A tryptophan on a helix of the bacterial ribonuclease VapC marked the site addressed by this nanobody binder. Around it lay a nonpolar patch, a helical face and an acidic loop.

Target sequence: MVAADGSRRCDRVPRLKYLLDTHAFVWAAAEDDRLSAKAARVIATTAWEQLAISDVTLQEIGLLVHSRRLRLAGSPGTVLRPLLEFLTVLPITLDIAFTAPSLPLAHGDQFDRIIAATAKVHRLVLVSKDANIAEAGIVETLW

Starting nanobody: EVQLVESGGGVVQPGGSLRLSCVASRISDIVLIKAWYRQTPGNQRDWLATITGKGRTYYADSVKGRFTVSRDNAKNTVYLQMNSLRPEDTALYYCRDQSLRYWGQGTLVTVSS

Predicted structure:
Amino acid sequence: MVAADGSRRCDRVPRLKYLLDTHAFVWAAAEDDRLSAKAARVIATTAWEQLAISDVTLQEIGLLVHSRRLRLAGSPGTVLRPLLEFLTVLPITLDIAFTAPSLPLAHGDQFDRIIAATAKVHRLVLVSKDANIAEAGIVETLW
Amino acid sequence: EVQLVESGGGVVQPGGSLRLSCVASRISDIVLIKAWYRQTPGNQRDWLATITGKGRTYYADSVKGRFTVSRDNAKNTVYLQMNSLRPEDTALYYCRDQSLRYWGQGTLVTVSS
């Protein structure tokens, strides 16, 4: 769509590049050592306009905290809201909803499927430790 | 709307030291990651150092070992300690966080005999 005639779309505005999966987002917010050195550096040095999460990540965090599978170092408003003011939160769309169940993920739950589908549809690099997603070859992954 | 103000620049001799400061002017400066950049005339801004909210630091190879980034959260201030300064460190120095699209005026460092 960028034409040779000198007209330009919003190429001067940074494009989204990375989607963080739920654990990568939580570990980034907490500066948790479970982030790999590579993921930590990318998150620390990439403009926030180029980072995203799925809105399903917010639901997943809520469920994990409620079930005590995840502990935050304070209230969600203290720990997470500051990052959410600047991160892009991508909604589930029709394309994502229909892509997610078709993904060849041997062991992915519904959150994993939606997050991987979001990265695929938006053509984002998925920041994830999950070897199953990396091995499936659905999207480029980084860890 | 976050405003970051750089200060502490000046003229020093080679081998000298300076400490730059970056003060956030608003209490709602909730982006915890701050970075220092520098720019010489006619060139793009070069990334130098980053500090996270918990104080983890990252450095460009050109300054590692000579520059140290630090923060004082009580003062909402980030510092760049520059030691063993060289003439090639002469530049306009900027701080920003990852959410800001704009560059301030910066603070000028001149290293000359």

Numbering is sequential along each chain, rather than by an antibody scheme. At the start, the binder's CDR3 met that tryptophan, target W48, and nearby F86. CDR1 touched target P82, while CDR2 reached target R41 and A44 on the helical face and E31 and D33 in the loop. All structures and binding outcomes here were computed, not measured.

## Round 1: I33P

Binder I33, in CDR1, only grazed target A44. Swapping it for proline improved predicted binding, and I33P entered the working design, the best version so far. P33 rested against target W48, and in the shifted pose binder L32, S99 and L100 gained contacts with target P82, E49 and A47, respectively. Proline's compact ring probably suited the flat tryptophan and may have stiffened the loop.

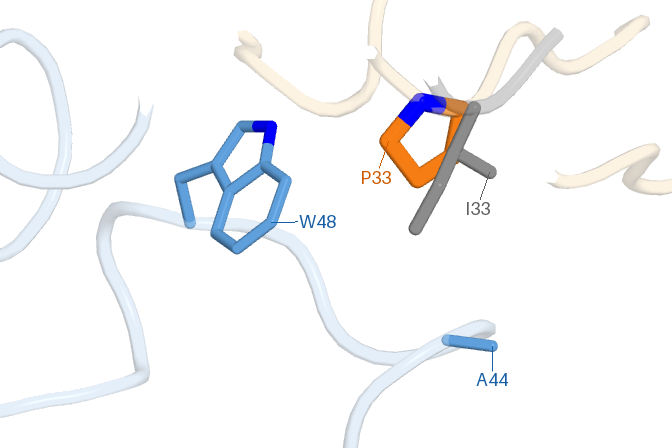
I33P beside target A44 and W48, with the old side chain gray, the new one orange and target residues blue. Each close-up shows one of several predicted models, with close polar atoms joined by dashes; only those that persist from model to model count as bonds in the text.

## Round 2: L32W, G53N, Y58M

Binder L32 lay against target P82 and F86, the G53 backbone hydrogen-bonded to target E31, and Y58 covered target R41, A44 and T45. In the L32W, G53N, Y58M variant, the predicted interaction was greatly weakened. No reliable pose emerged, so contacts could not show which swap was responsible.

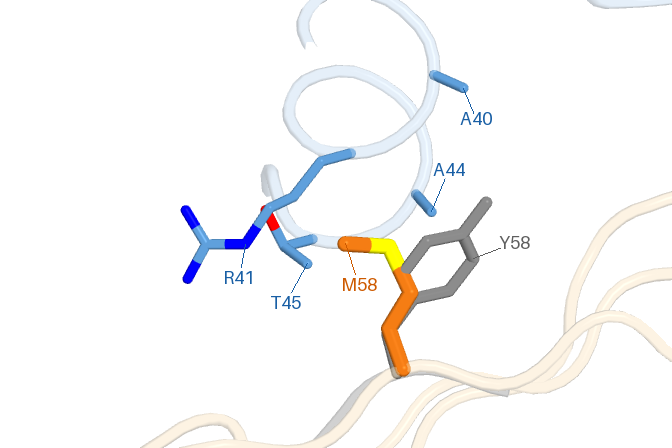
Y58M with target A40, R41, A44 and T45.

## Round 3: S28Y, S99A, L100T

Binder S28, in CDR1, had no lasting contact. In CDR3, S99 and the L100 backbone hydrogen-bonded to target E49, and L100 also touched target P14 and A47. With S28Y, S99A and L100T in place, the target was predicted to be engaged better than by the working design, and all three were kept.

Each new side chain met target F86, and A99 also met W48. As the pose moved, binder I30 reached target L83, T50 hydrogen-bonded to the target A44 backbone, and R96 formed a salt bridge with target E49, although some packing elsewhere was lost. Burying the F86 ring plausibly helped, but no single swap could be credited.

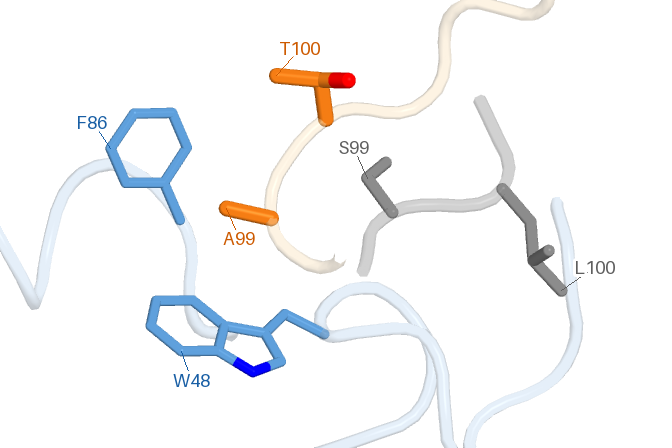
L100T and S99A with target W48 and F86, the old binder overlaid on the new pose.

## Round 4: I30R, Y58I, A99S

Binder I30 touched target L83, Y58 lay on target R41 and A44, and A99 sat against target W48 and F86. The modelled interaction between the target and the I30R, Y58I, A99S variant suffered badly. The binder could not be placed with confidence. Bringing charged or polar groups to the nonpolar patch may have contributed, as may removing the ring at 58.

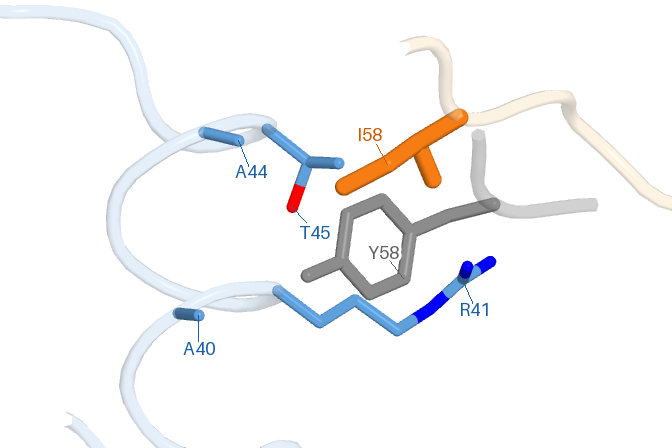
Y58I with target A40, R41, A44 and T45.

## Round 5: D29K, P33S, R101N

Binder D29, P33 and R101 touched target P82, W48 and E49, respectively. Together, D29K, P33S and R101N weakened predicted binding. None of the new residues held a contact, and the shifted pose separated binder L32 from target F86 and A99 from target W48. Fresh packing by binder Y58 and Q98 apparently did not compensate.

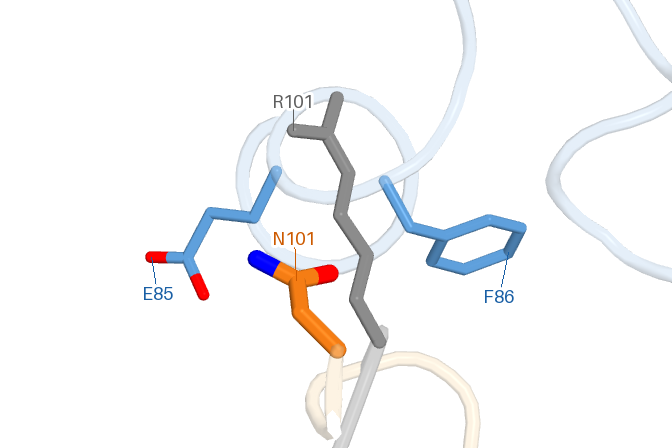
R101N with target E85 and F86, the old binder overlaid on the new pose.

## Round 6: L32F

Binder L32 nestled against target W48 and F86. In the L32F variant, the computed interaction was sharply weakened. F32 lay on target P82 and L83 instead, and the pose changed: binder Q98 gained contacts, but Y28 left target F86, P33 left target W48, and T50 lost its hydrogen bond. The ring was probably too bulky for the leucine's place.

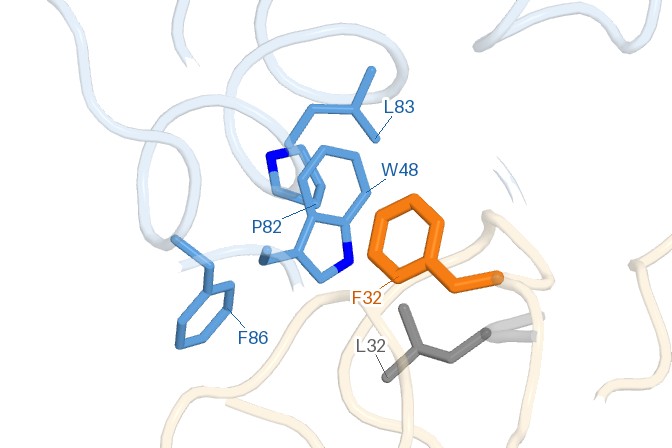
L32F with target W48, P82, L83 and F86.

## Round 7: G53P

Binder G53, in CDR2, hydrogen-bonded through its backbone to target E31. With G53P in place, predicted engagement was far worse than for the working design. P53 only brushed E31, and CDR1 lost contacts with target L83 and F86. Proline lacks a backbone amide hydrogen and restricts loop shape, either of which could explain the lost bond.

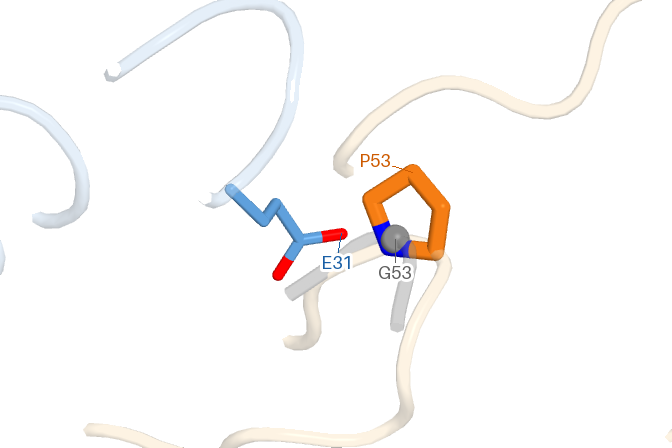
G53P with target E31.

## Round 8: R101G

Binder R101, in CDR3, leaned on target E49. The predicted interaction between the target and the R101G variant benefited, and the swap joined the working design. G101 made no stable contact, so the contacts did not explain the gain.

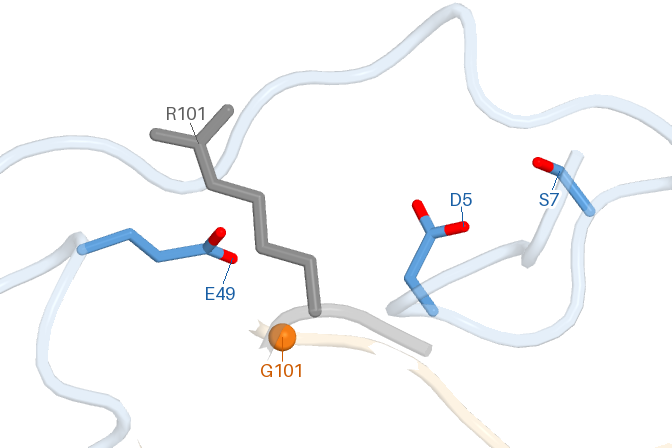
R101G with target D5, S7 and E49.

## Round 9: G53S, Y58F, Y59S

The backbones of binder G53 and Y59 hydrogen-bonded to target E31 and R41, respectively, while Y58 covered target A40, R41 and A44. Combining G53S, Y58F and Y59S weakened predicted binding. All three positions kept those contacts, but the pose moved, bringing binder K64 near target R41 and taking I30 off target L83. Repulsion between positive charges and poorer packing may account for the decline.

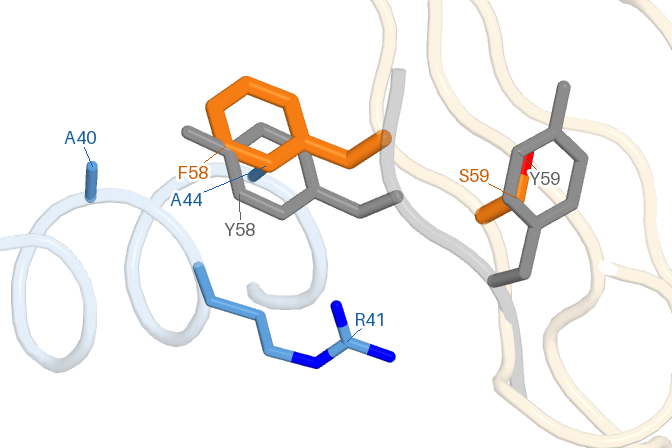
Y58F and Y59S with target A40, R41 and A44.

## Round 10: L32F alongside G101

In the working design, now carrying G101, binder L32 touched target F86. In this L32F variant, the modelled interaction was greatly weakened. F32 reached both target W48 and F86, yet binder Y28 lost F86 and I30 lost target P82 and L83. As in round 6, the larger ring seemed to be accommodated at its neighbours' expense.

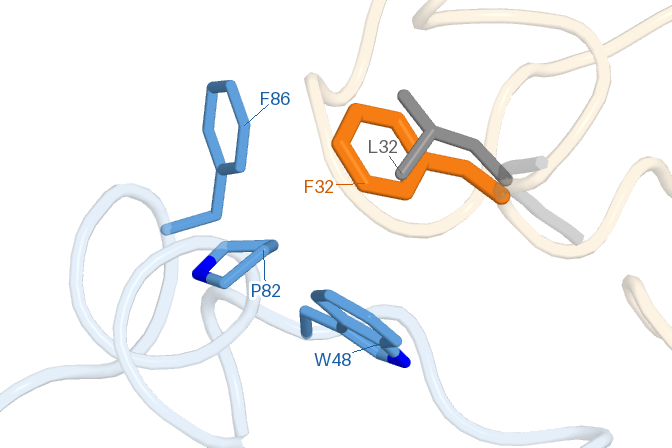
L32F with target W48, P82 and F86.

## Round 11: T52V

Binder T52, in CDR2, both touched and hydrogen-bonded to target E31. With T52V in place, the target was predicted to be engaged far less well than by the working design. V52 still touched E31 but made no hydrogen bond, and binder Y28 and I30 slipped off the nonpolar patch. Valine is nearly threonine's shape, which pointed to the hydroxyl as the important feature.

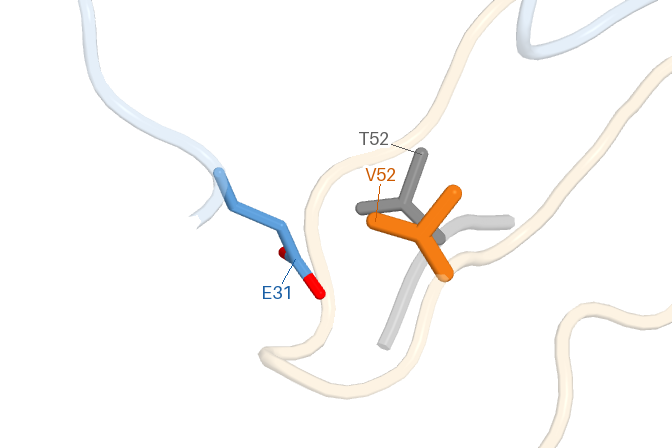
T52V with target E31.

## Round 12: T52K, Y59D, A99I

Binder T52 hydrogen-bonded to target E31 and the Y59 backbone to target R41, while A99 adjoined target W48 and F86. The computed interaction between the target and the T52K, Y59D, A99I variant suffered severely, and no dependable pose was found. Although the new charges looked complementary to the target's, extra bulk at 52 or 99 may have prevented a fit.

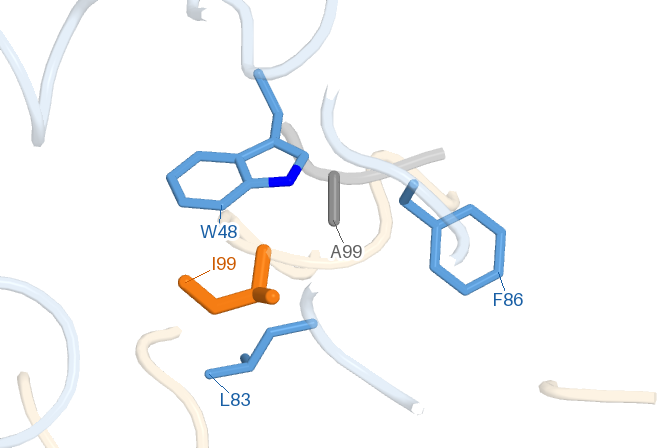
A99I with target W48, L83 and F86.

## Round 13: A99T

Binder A99 was tucked against target W48 and F86. A99T greatly weakened predicted binding. T99 retained only F86, and binder I30, L32 and P33 lost their respective contacts with target L83, F86 and W48. The space beside the two aromatic rings seemed too tight for a branched side chain.

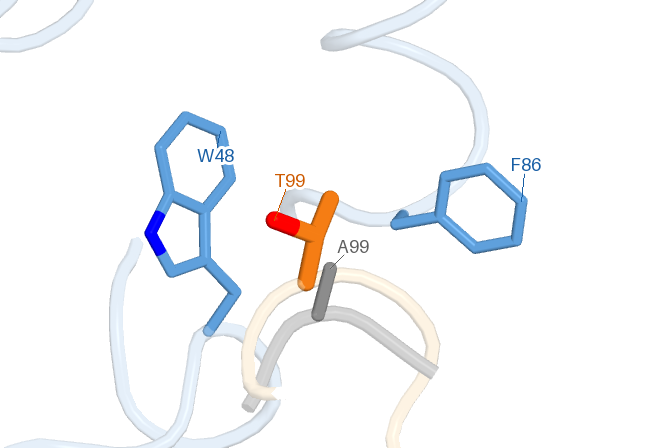
A99T with target W48 and F86.

## Round 14: Y58L

Binder Y58 spanned target A40, R41 and A44. In the Y58L variant, the predicted interaction was much weakened. L58 kept the alanines but lost R41. Binder Y37 gained a hydrogen bond to the target T45 backbone, while binder I30, Y59 and R96 lost their links to target L83, R41 and E49. A flat ring probably lay along the arginine better, consistent with F58 keeping that contact in round 9.

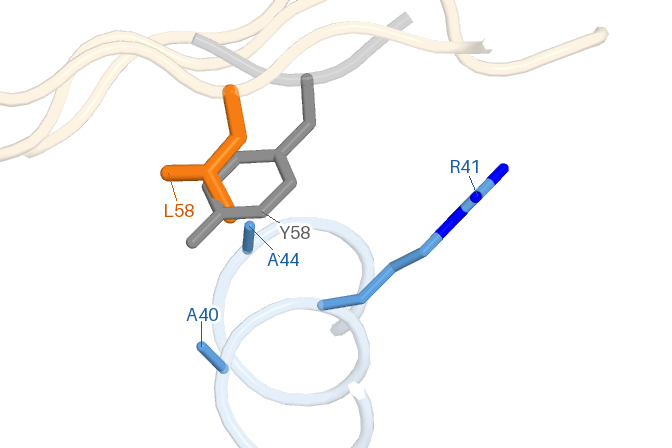
Y58L with target A40, R41 and A44.

## Round 15: I30L

Binder I30 rested on target P82 and L83. With I30L in place, modelled engagement was far poorer than for the working design. L30 had no persistent contact. Since the two residues are isomers, the position of the branch probably mattered more than hydrophobicity alone.

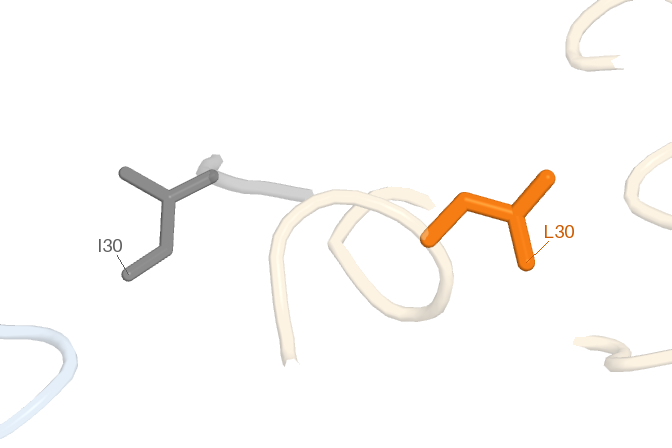
I30L, the old binder overlaid on the new pose, with no target residue near enough to draw.

## What the target wanted

The best design came from round 8 and carried S28Y, I33P, S99A, L100T and R101G. Its interface was confidently modelled, and its predicted binding was far better than the starting nanobody's.

Final nanobody: EVQLVESGGGVVQPGGSLRLSCVASRIYDIVLPKAWYRQTPGNQRDWLATITGKGRTYYADSVKGRFTVSRDNAKNTVYLQMNSLRPEDTALYYCRDQATGYWGQGTLVTVSS

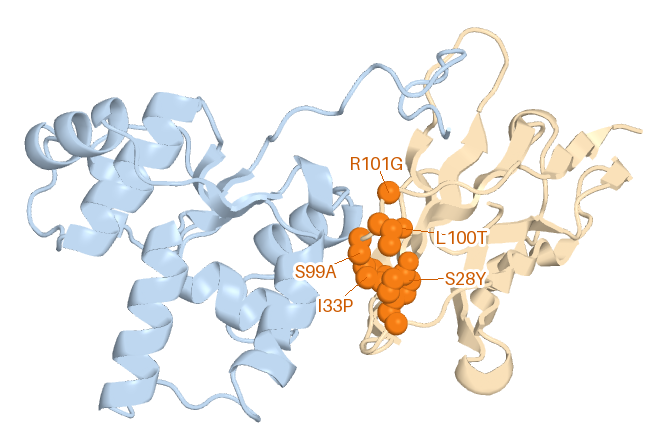
The final complex, with the target pale blue, the binder pale orange and side chains that differ from the start as orange spheres.

The predictions favored a close, largely nonpolar fit over target W48, P82, L83 and F86. On the binder, this meant isoleucine at 30, leucine at 32, proline at 33 and a small alanine at 99, accompanied by Y28 and T100, whose separate contributions were untested. Beside this patch, the binder's Q98 backbone paired with that of target W48, and binder R96 formed a salt bridge with target E49. Glycine was preferred to arginine at binder position 101.

At the target's acidic loop, the predictions favored hydrogen-bond donors for E31: a hydroxyl at binder position 52 and a free backbone amide at 53, supported by binder K54 and by R56 pairing with target D33. On the helical face, they favored an aromatic ring at binder position 58 over target R41.

The swaps to avoid, by these predictions, added bulk at binder positions 32 or 99, moved the branch at 30, removed the donors at 52 or 53, or took away the ring at 58. Even conservative swaps often cost contacts elsewhere in the modelled interface.